Interviewer: What chemical problem does this site pose for an antibody?

Designer: The target, a putative DNA-binding protein from Hyphomicrobiales, presents helices and loops rich in acidic side chains, with basic ones close by. A binder has to accommodate both charges while finding surface to pack against. All structures and binding outcomes here come from computation, not experiment.

Interviewer: The target sequence is: MTNKLAFKNLVLHTEKASDLLTAMANEKRLQILCALSDEELSVSRLADKVELSQSALSQHLAKLRALKLVSTRRDAQMIYYSVDSPMIEPVLDALNLVFTQHEAPGVVYKNK

The starting antibody Fv is: VH: QITLKESGPTLVKPTQTLTLTCTFSGFPLSIDAISASWIRQPPGKALEWLASIYKDDDKRYNPSLKSRLTVTKDTSKNQVVLTMTNMDPVDTATYYCARLRRFRLEYWGQGTLVTVSS VL: DIQMTQSPSSLSTSVGDRVTITCRASQDVSYKLAWYQQKPGKAPKLLIYDAFTLQSGVASRFSGSGSGTDFTFTISSLQPEDVATYFCQQGRRSPLTFGQGTKLEIK

Modelled complex:
């Protein structure tokens, strides 16, 4: 009985899933979440990695913080960010798998 | 099968510098794309994290040991290298390397016992 | 530094029993807690990460729960091969820190 519905757990949580995907549906916020996946980073280090000004980065971080996807820690004068939701890694892994499997021959993604 | 193997001296004298090498095998990715950690365990005691080196070559060290530790990658040999200076008998322990992924130590080497004595 | 305190320090119980080990962090670590098994003379093996997520290839009798500062590791039905020392580890902040371990034995 429990396996008659495709994606049963997702169907029960579509509003939360939609909120998560909406927060992640931005190129820079995806880059921010990827950068924070393995380590916490200071605001200045994170801004460098995703090629944003600190003010533009702050706006994206505020949105992620409001949805409790990232959190902060203060160490002296430094503020560090890290991923603070167990939902982030599985979604990033799924996206990474999709783009690994669907890379067509002759299509070159340049990292410039 | 992903494997990690620690190698280096098993006996060092006090004040000498220890150099340990962790060799990665069976990874589909270059070691440049892999984060790693060094951990030690004195006989009968708890695990102690020493250092980590990340994909982007960022490094973190245990603050109590920071002045004595250096961690680097040697991509030509798929190796991560730990150097620890001024060894003392209290540093006698089994030294492990491990693959660090998203704050967890996913795969561990077998460990190598390093004894520090005259 | 975040200190990790495990309880109990040792435990002796029977095959088939439910085993519960607790881990307390001195500061909030959110969900960033892992559990390891270490058999005598062997390296630790990752069992659970993110407090509750089972590592690939790990038996389903192992589970974890908790968040923040209080965490629980459970073996639903103890097997003879589960004799080992178990460690928690926080991954929220550097330095990474470990509990002192719980030695599990069969009566």
């Amino acid at each position: 009985m429990t396996n008659k519905l495709a994606f049963k757990n997702l169907v029960l949580h579509t509003e939360k899933a939609s909120d998560l995907l909406t927060a992640m549906a931005n190129e820079k916020r995806l880059q921010i979440l990827c950068a924070l996946s393995d380590e916490e980073l200071s605001v200045s280090r994170l801004a460098d990695k995703v090629e944003l000004s600190q003010s533009a980065l702050s706006q994206h971080l505020a949105k992620l913080r409001a949805l409790k996807l990232v959190s902060t820690r203060r160490d002296a004068q430094m503020i560090y960010y890290s991923v603070d939701s167990p939902m982030i890694e599985p979604v990033l892994d799924a996206l990474n798998l999709v783009f690994t499997q669907h890379e067509a021959p002759g299509v070159v993604y340049k990292n410039k | 099968q992903i494997t990690l193997k620690e190698s280096g001296p098993t006996l060092v004298k006090p004040t000498q510098t220890l150099t340990l090498t962790c060799t990665f095998s069976g990874f589909p990715l270059s070691i440049d794309a892999i984060s790693a950690s060094w951990i030690r365990q004195p006989p009968g005691k708890a695990l102690e994290w020493l250092a980590s080196i990340y994909k982007d070559d960022d490094k973190r060290y245990n603050p109590s040991l920071k002045s004595r530790l250096t961690v680097t990658k040697d991509t030509s040999k798929n190796q991560v290298v730990l150097t620890m200076t001024n060894m003392d008998p209290v540093d006698t322990a089994t030294y492990y390397c491990a693959r660090l992924r998203r704050f967890r130590l996913e795969y561990w080497g077998q460990g190598t016992l390093v004894t520090v004595s005259s | 530094d975040i200190q990790m305190t495990q309880s109990p320090s040792s435990l002796s119980t029977s095959v088939g029993d439910r085993v519960t080990i607790t881990c307390r962090a001195s500061q909030d670590v959110s969900y960033k807690l892992a559990w390891y098994q270490q058999k005598p003379g062997k390296a630790p093996k990752l069992l659970i990460y993110d407090a509750f997520t089972l590592q690939s290839g790990v038996a389903s009798r192992f589970s974890g729960s908790g968040s923040g500062t209080d965490f629980t590791f459970t073996i639903s039905s103890l097997q003879p091969e589960d004799v080992a020392t178990y460690f928690c580890q926080q991954g929220r902040r550097s330095p990474l820190t470990f509990g002192q371990g719980t030695k599990l034995e069969i009566k």

Numbering is sequential along each chain. H: and L: mark the binder's heavy and light chains, and target residues have no prefix. Each candidate is compared with the reference, the best design so far. How does L:S30Y/L:Y31W fare?

Designer: Computed binding goes down sharply. In the starting CDR-L1, L:Ser30 hydrogen-bonds to Asp84, while L:Tyr31 lies against the Asp84, Ser85 and Pro86 loop and bonds to the Ser85 backbone. The candidate has no reliable pose. Two larger rings may crowd this loop.

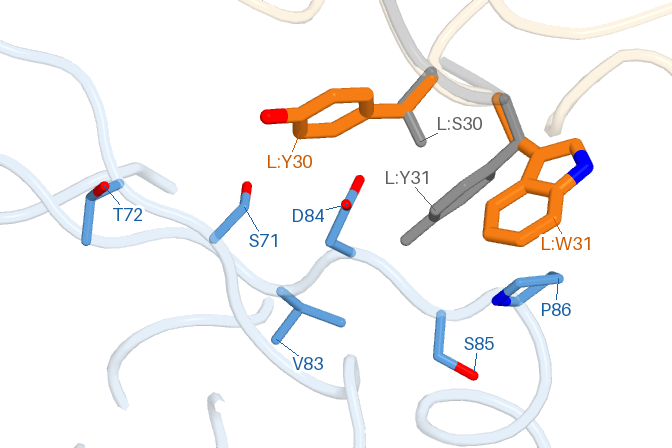
L:S30Y/L:Y31W overlaid on the earlier pose near Asp84, Ser85 and Pro86, with old side chains gray, new ones orange and target residues blue. Here and below, any dashes link polar atoms that lie close in one sampled model; the text follows the consensus of the predictions, so the two can differ.

Interviewer: What about H:S35G/H:R101Y?

Designer: It is predicted to be harmful. The pair removes the salt bridge from H:Arg101 in CDR-H3 to Asp93, and the binder's placement becomes uncertain. H:Ser35 has no steady target contact, though glycine there might loosen CDR-H1.

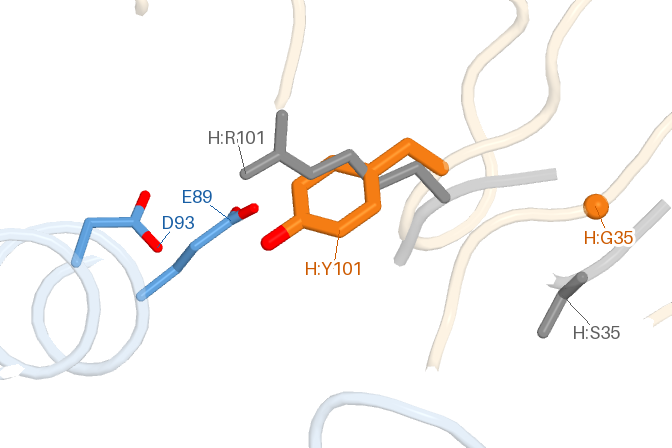
H:S35G/H:R101Y, shown with Glu89 and Asp93.

Interviewer: And H:R104I/L:Y31W?

Designer: That is computed to be strongly unfavorable. Isoleucine cannot reproduce the salt bridge from H:Arg104 to Glu89, and tryptophan lacks the hydroxyl of L:Tyr31. No dependable complex emerges, and either mutation could be responsible.

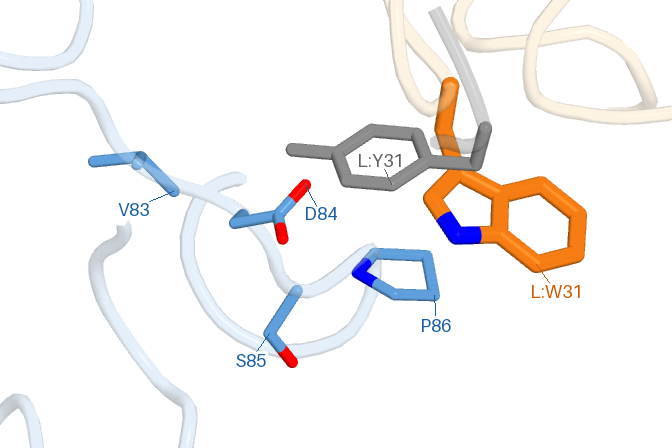
L:Y31W beside target residues Val83 through Pro86.

Interviewer: What does H:L29S/H:R101Y do?

Designer: Computed binding goes up, and this becomes the reference. H:Tyr101 gives up the Asp93 salt bridge and only grazes Glu89 and Asp93. Neither leucine nor serine at H:29, in CDR-H1, holds a target contact. Elsewhere, L:Arg92 gains a salt bridge to Asp84, so the benefit may be indirect, and neither mutation can take sole credit.

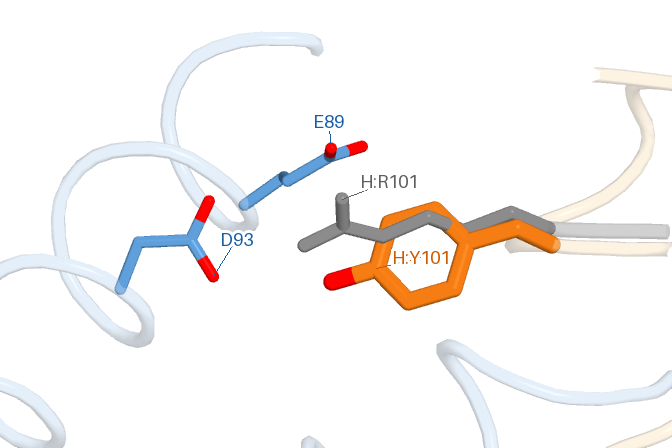
H:R101Y near Glu89 and Asp93.

Interviewer: How does H:Y101K/L:R92K compare?

Designer: It is computed to be unfavorable. H:Lys101 loses even the tyrosine's faint contacts, so positive charge alone does not restore the Asp93 bridge. In CDR-L3, L:Lys92 keeps arginine's hydrogen bond to Ser71 and salt bridge to Asp84. These contacts explain little of the decline.

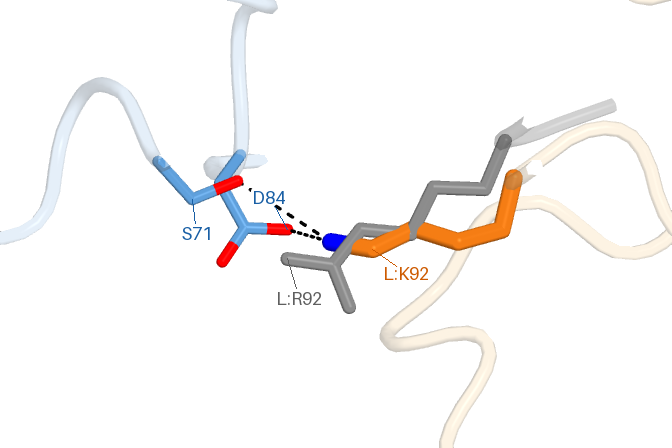
L:R92K with Ser71 and Asp84.

Interviewer: What happens with H:R60Y?

Designer: It is predicted to be harmless, without a gain, so the reference stays. This CDR-H2 position trades a salt bridge with Glu39 for a hydrogen bond and packing, and still bonds to the Glu40 backbone. H:Arg102 also picks up a bridge to Asp38. The exchanges may roughly cancel.

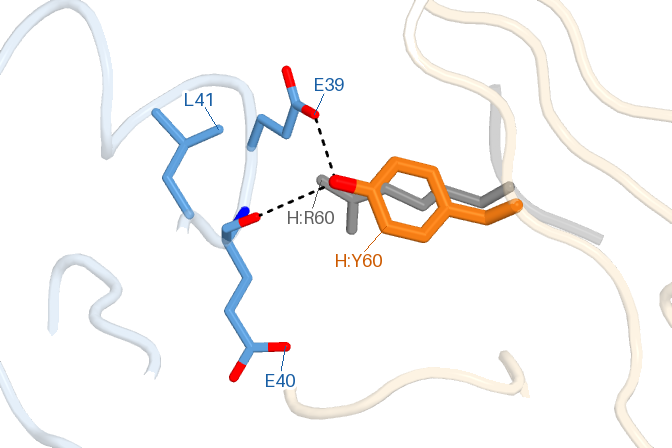
H:R60Y beside Glu39, Glu40 and Leu41.

Interviewer: And with H:D56R/L:Y31T?

Designer: Computed binding goes far down. H:Asp56 in CDR-H2 pairs with Arg45 and Lys49, which would probably repel an arginine. Threonine also lacks the reach of L:Tyr31. The candidate cannot be placed with confidence, so both explanations are inferences.

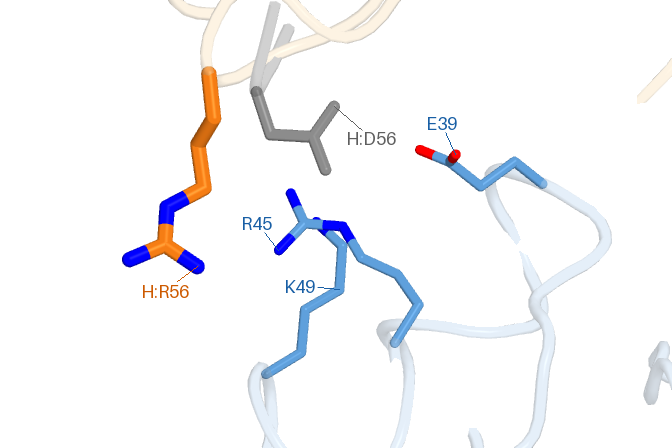
H:D56R overlaid on the earlier pose, with Glu39, Arg45 and Lys49.

Interviewer: What comes of H:Y101W/L:Y31A?

Designer: The pair is predicted to be harmful. H:Trp101 finds packing against Lys112, but L:Ala31 retains none of tyrosine's hold on the target loop. The H:Asp56 bridge to Arg45 and the L:Lys32 bond to the Val83 backbone also disappear, apparently outweighing the new contact.

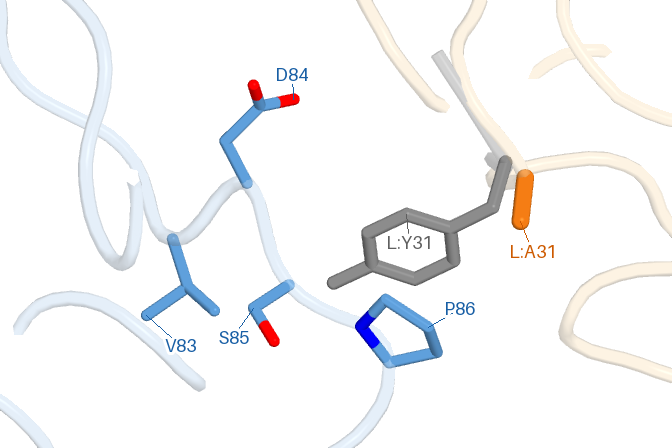
L:Y31A facing Val83, Asp84, Ser85 and Pro86.

Interviewer: How about L:Y31L/L:R92N?

Designer: It is computed to be very unfavorable. Leucine's side chain cannot hydrogen-bond to the Ser85 backbone, and neutral asparagine cannot replace the L:Arg92 salt bridge to Asp84. Disturbing two contacts on one loop may be why no convincing pose appears.

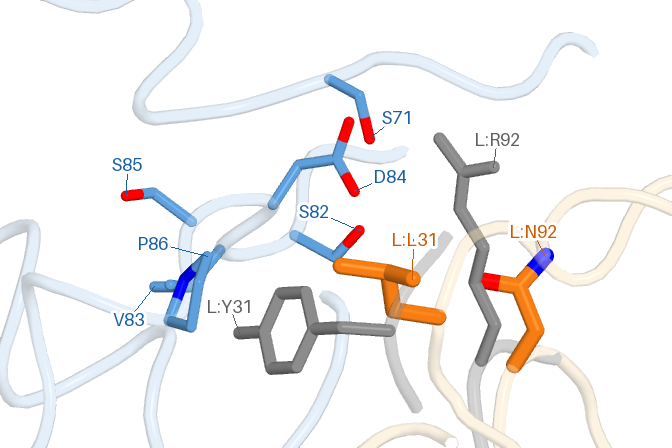
L:Y31L/L:R92N with Ser71 and the stretch from Ser82 to Pro86.

Interviewer: What is the effect of H:R104D/L:K32D?

Designer: Computed binding goes down steeply. In the reference, H:Arg104 pairs with Glu89 and L:Lys32 bonds to the Val83 backbone. The candidate's geometry is uncertain, but two new carboxylates would plausibly be repelled by this acidic surface.

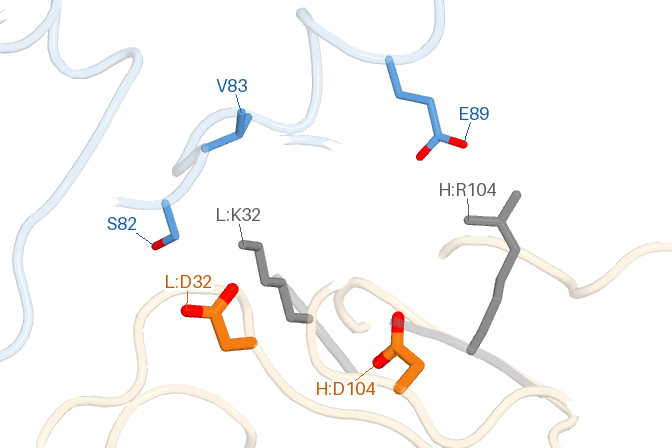
H:R104D/L:K32D with Ser82, Val83 and Glu89.

Interviewer: And L:Y31R on its own?

Designer: That mutation is predicted to be harmful. Arginine still touches Pro86 but loses tyrosine's contacts with Asp84 and Ser85. L:Phe52 also leaves Pro86, and L:Arg92 loses its Asp84 bridge. This isolates the position, and suggests that tyrosine's ring and hydroxyl suit the loop better than a positive charge does.

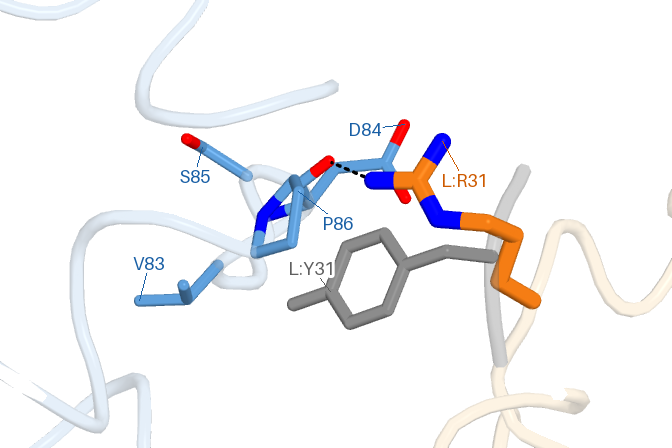
L:Y31R alongside Asp84, Ser85 and Pro86.

Interviewer: Where does H:K55I/L:Y31H land?

Designer: Computed binding goes down. H:Ile55 loses lysine's packing and salt bridge with Asp38. L:His31 contacts Asp84 and Pro86, and bonds to Glu89 and the Asp84 backbone instead of Ser85. The heavy chain's contacts shift too: H:Asp58 gains a bridge to Lys49 and H:Tyr101 a bond to Asp93, but H:Tyr54 leaves Glu39, H:Asp56 loses Arg45, and H:Arg60 approaches that same positive residue. The new polar contacts seem insufficient compensation.

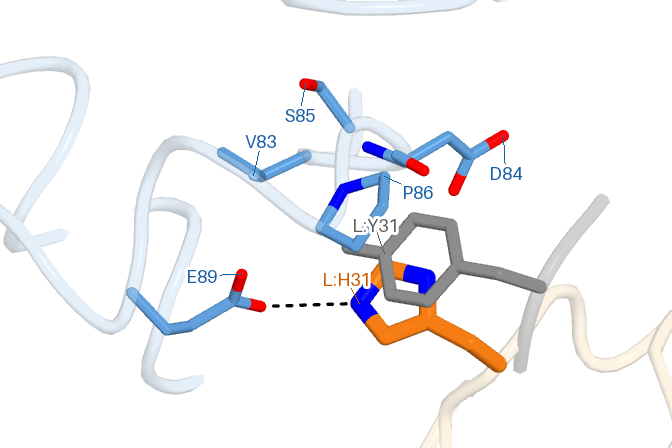
L:Y31H with Val83 through Pro86 and Glu89.

Interviewer: What about H:R102Y/L:Y31N?

Designer: It is predicted to be severely harmful. H:Arg102 in CDR-H3 rests against Ser37 and Glu89 and bridges two helical acids, Glu89 and Asp93. Tyrosine removes that charge, while asparagine removes the L:Tyr31 ring. There is no trustworthy pose, and the two effects cannot be separated.

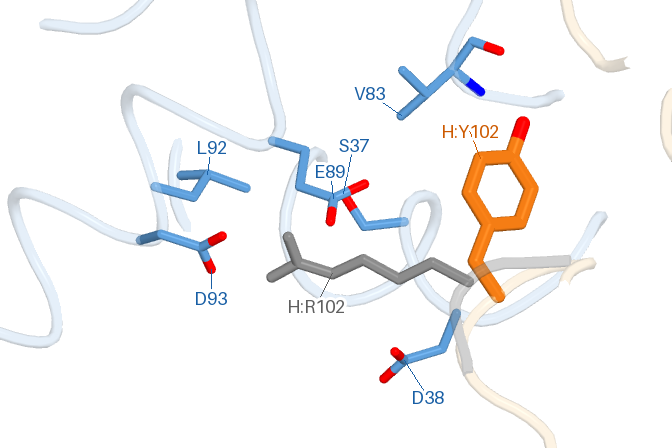
H:R102Y overlaid on the earlier pose near Ser37, Glu89 and Asp93.

Interviewer: How does L:F52R/L:R92Q do?

Designer: Computed binding is essentially unchanged, and the reference stands. In CDR-L2, L:Arg52 drops phenylalanine's contact with Pro86. L:Gln92 bonds to Ser82 in place of Ser71 and Asp84. The H:Arg60 bond to Glu40 and H:Phe103 packing against Glu39 also go. The contacts do not explain why these losses are tolerated.

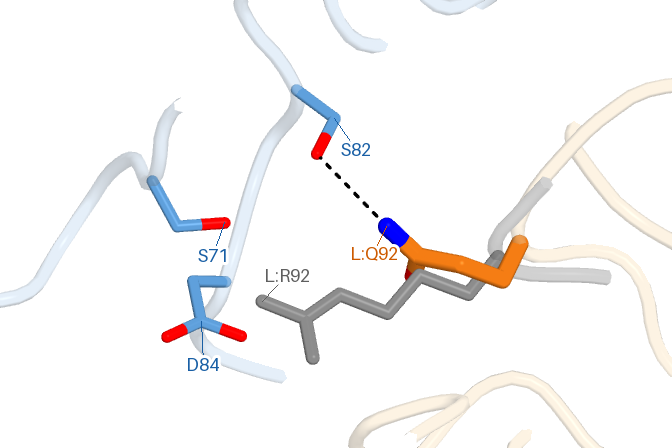
L:R92Q with Ser71, Ser82 and Asp84.

Interviewer: And H:D56Y/L:S30N?

Designer: This is computed to be favorable, and both mutations carry forward. H:Tyr56 gives up aspartate's salt bridges but lies against Lys49, makes a backbone hydrogen bond with Arg45, and removes a negative charge near Glu39. L:Asn30 keeps serine's hydrogen bond to Asp84, adding packing and a bond to its backbone. Less repulsion, a closer fit to the loop, or both could account for the gain.

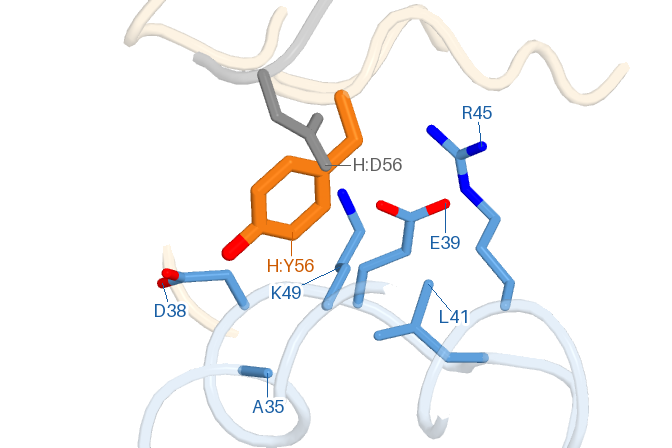
H:D56Y near Glu39, Arg45 and Lys49.

Interviewer: What does L:P95E change?

Designer: It is predicted to be helpful, and the candidate becomes the reference. Neither proline nor glutamate steadily contacts the target here, but neighboring L:Ser94 gains hydrogen bonds to Glu40, and H:Phe103 now rests against that residue. Removing proline's constraint may let CDR-L3 settle more favorably.

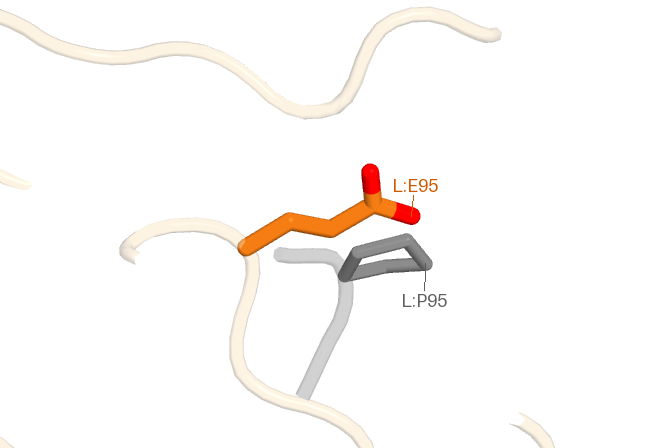
L:P95E, with no target residue near enough to be drawn.

Interviewer: What happens with H:Y54I?

Designer: Computed binding goes down sharply. Isoleucine touches Glu39 as tyrosine does, yet H:Tyr56 loses Arg45 and Lys49, and H:Phe103 loses Glu40. The flat ring of H:Tyr54 in CDR-H2 may support the surrounding contacts in a way that a branched side chain cannot.

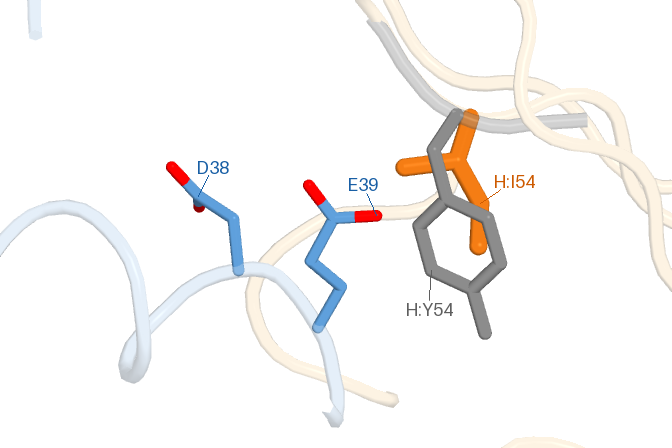
H:Y54I beside Asp38 and Glu39.

Interviewer: Which design is best overall?

Designer: The one carrying H:L29S/H:D56Y/H:R101Y/L:S30N/L:P95E. Its predicted binding is far better than the start's, and its interface is modelled with confidence.

Its sequence is: VH: QITLKESGPTLVKPTQTLTLTCTFSGFPSSIDAISASWIRQPPGKALEWLASIYKYDDKRYNPSLKSRLTVTKDTSKNQVVLTMTNMDPVDTATYYCARLYRFRLEYWGQGTLVTVSS VL: DIQMTQSPSSLSTSVGDRVTITCRASQDVNYKLAWYQQKPGKAPKLLIYDAFTLQSGVASRFSGSGSGTDFTFTISSLQPEDVATYFCQQGRRSELTFGQGTKLEIK

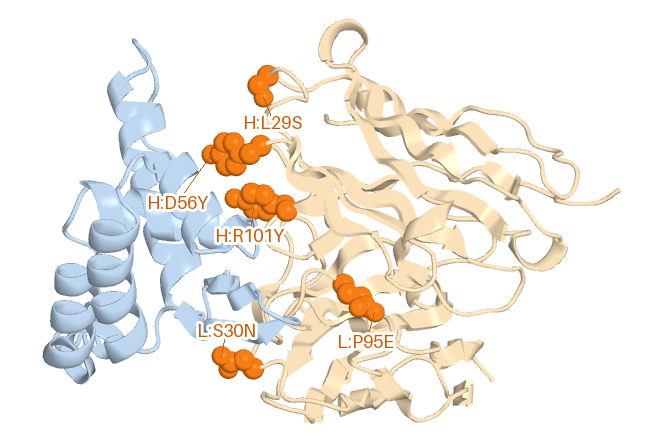
The whole final complex, with the target pale blue, the binder pale orange and side chains that differ from the start as orange spheres.

Interviewer: So what does this target want from a binder?

Designer: The predictions favor a tyrosine at each of two target loops: H:Tyr54 against Glu39, and L:Tyr31 along Asp84 to Pro86. Single mutations support both. Around them, the modelled interface pairs positive side chains with target acids: H:Lys55 with Asp38, H:Arg102 with Asp93, and the apparently more replaceable L:Arg92 with Asp84, while L:Lys32 bonds to the Val83 backbone. H:Asp58 meets the basic patch at Arg45 and Lys49.

They also favor H:Tyr56 together with the small amide L:Asn30, and H:Ser29 together with H:Tyr101, though only as pairs. Glutamate is preferred over proline at L:95, seemingly because it helps other residues reach Glu40. They argue against replacing H:Tyr54 or L:Tyr31 and, less certainly because those mutations come paired, against putting positive charge beside the basic patch or stripping it from H:Lys55, H:Arg102, H:Arg104 and L:Lys32.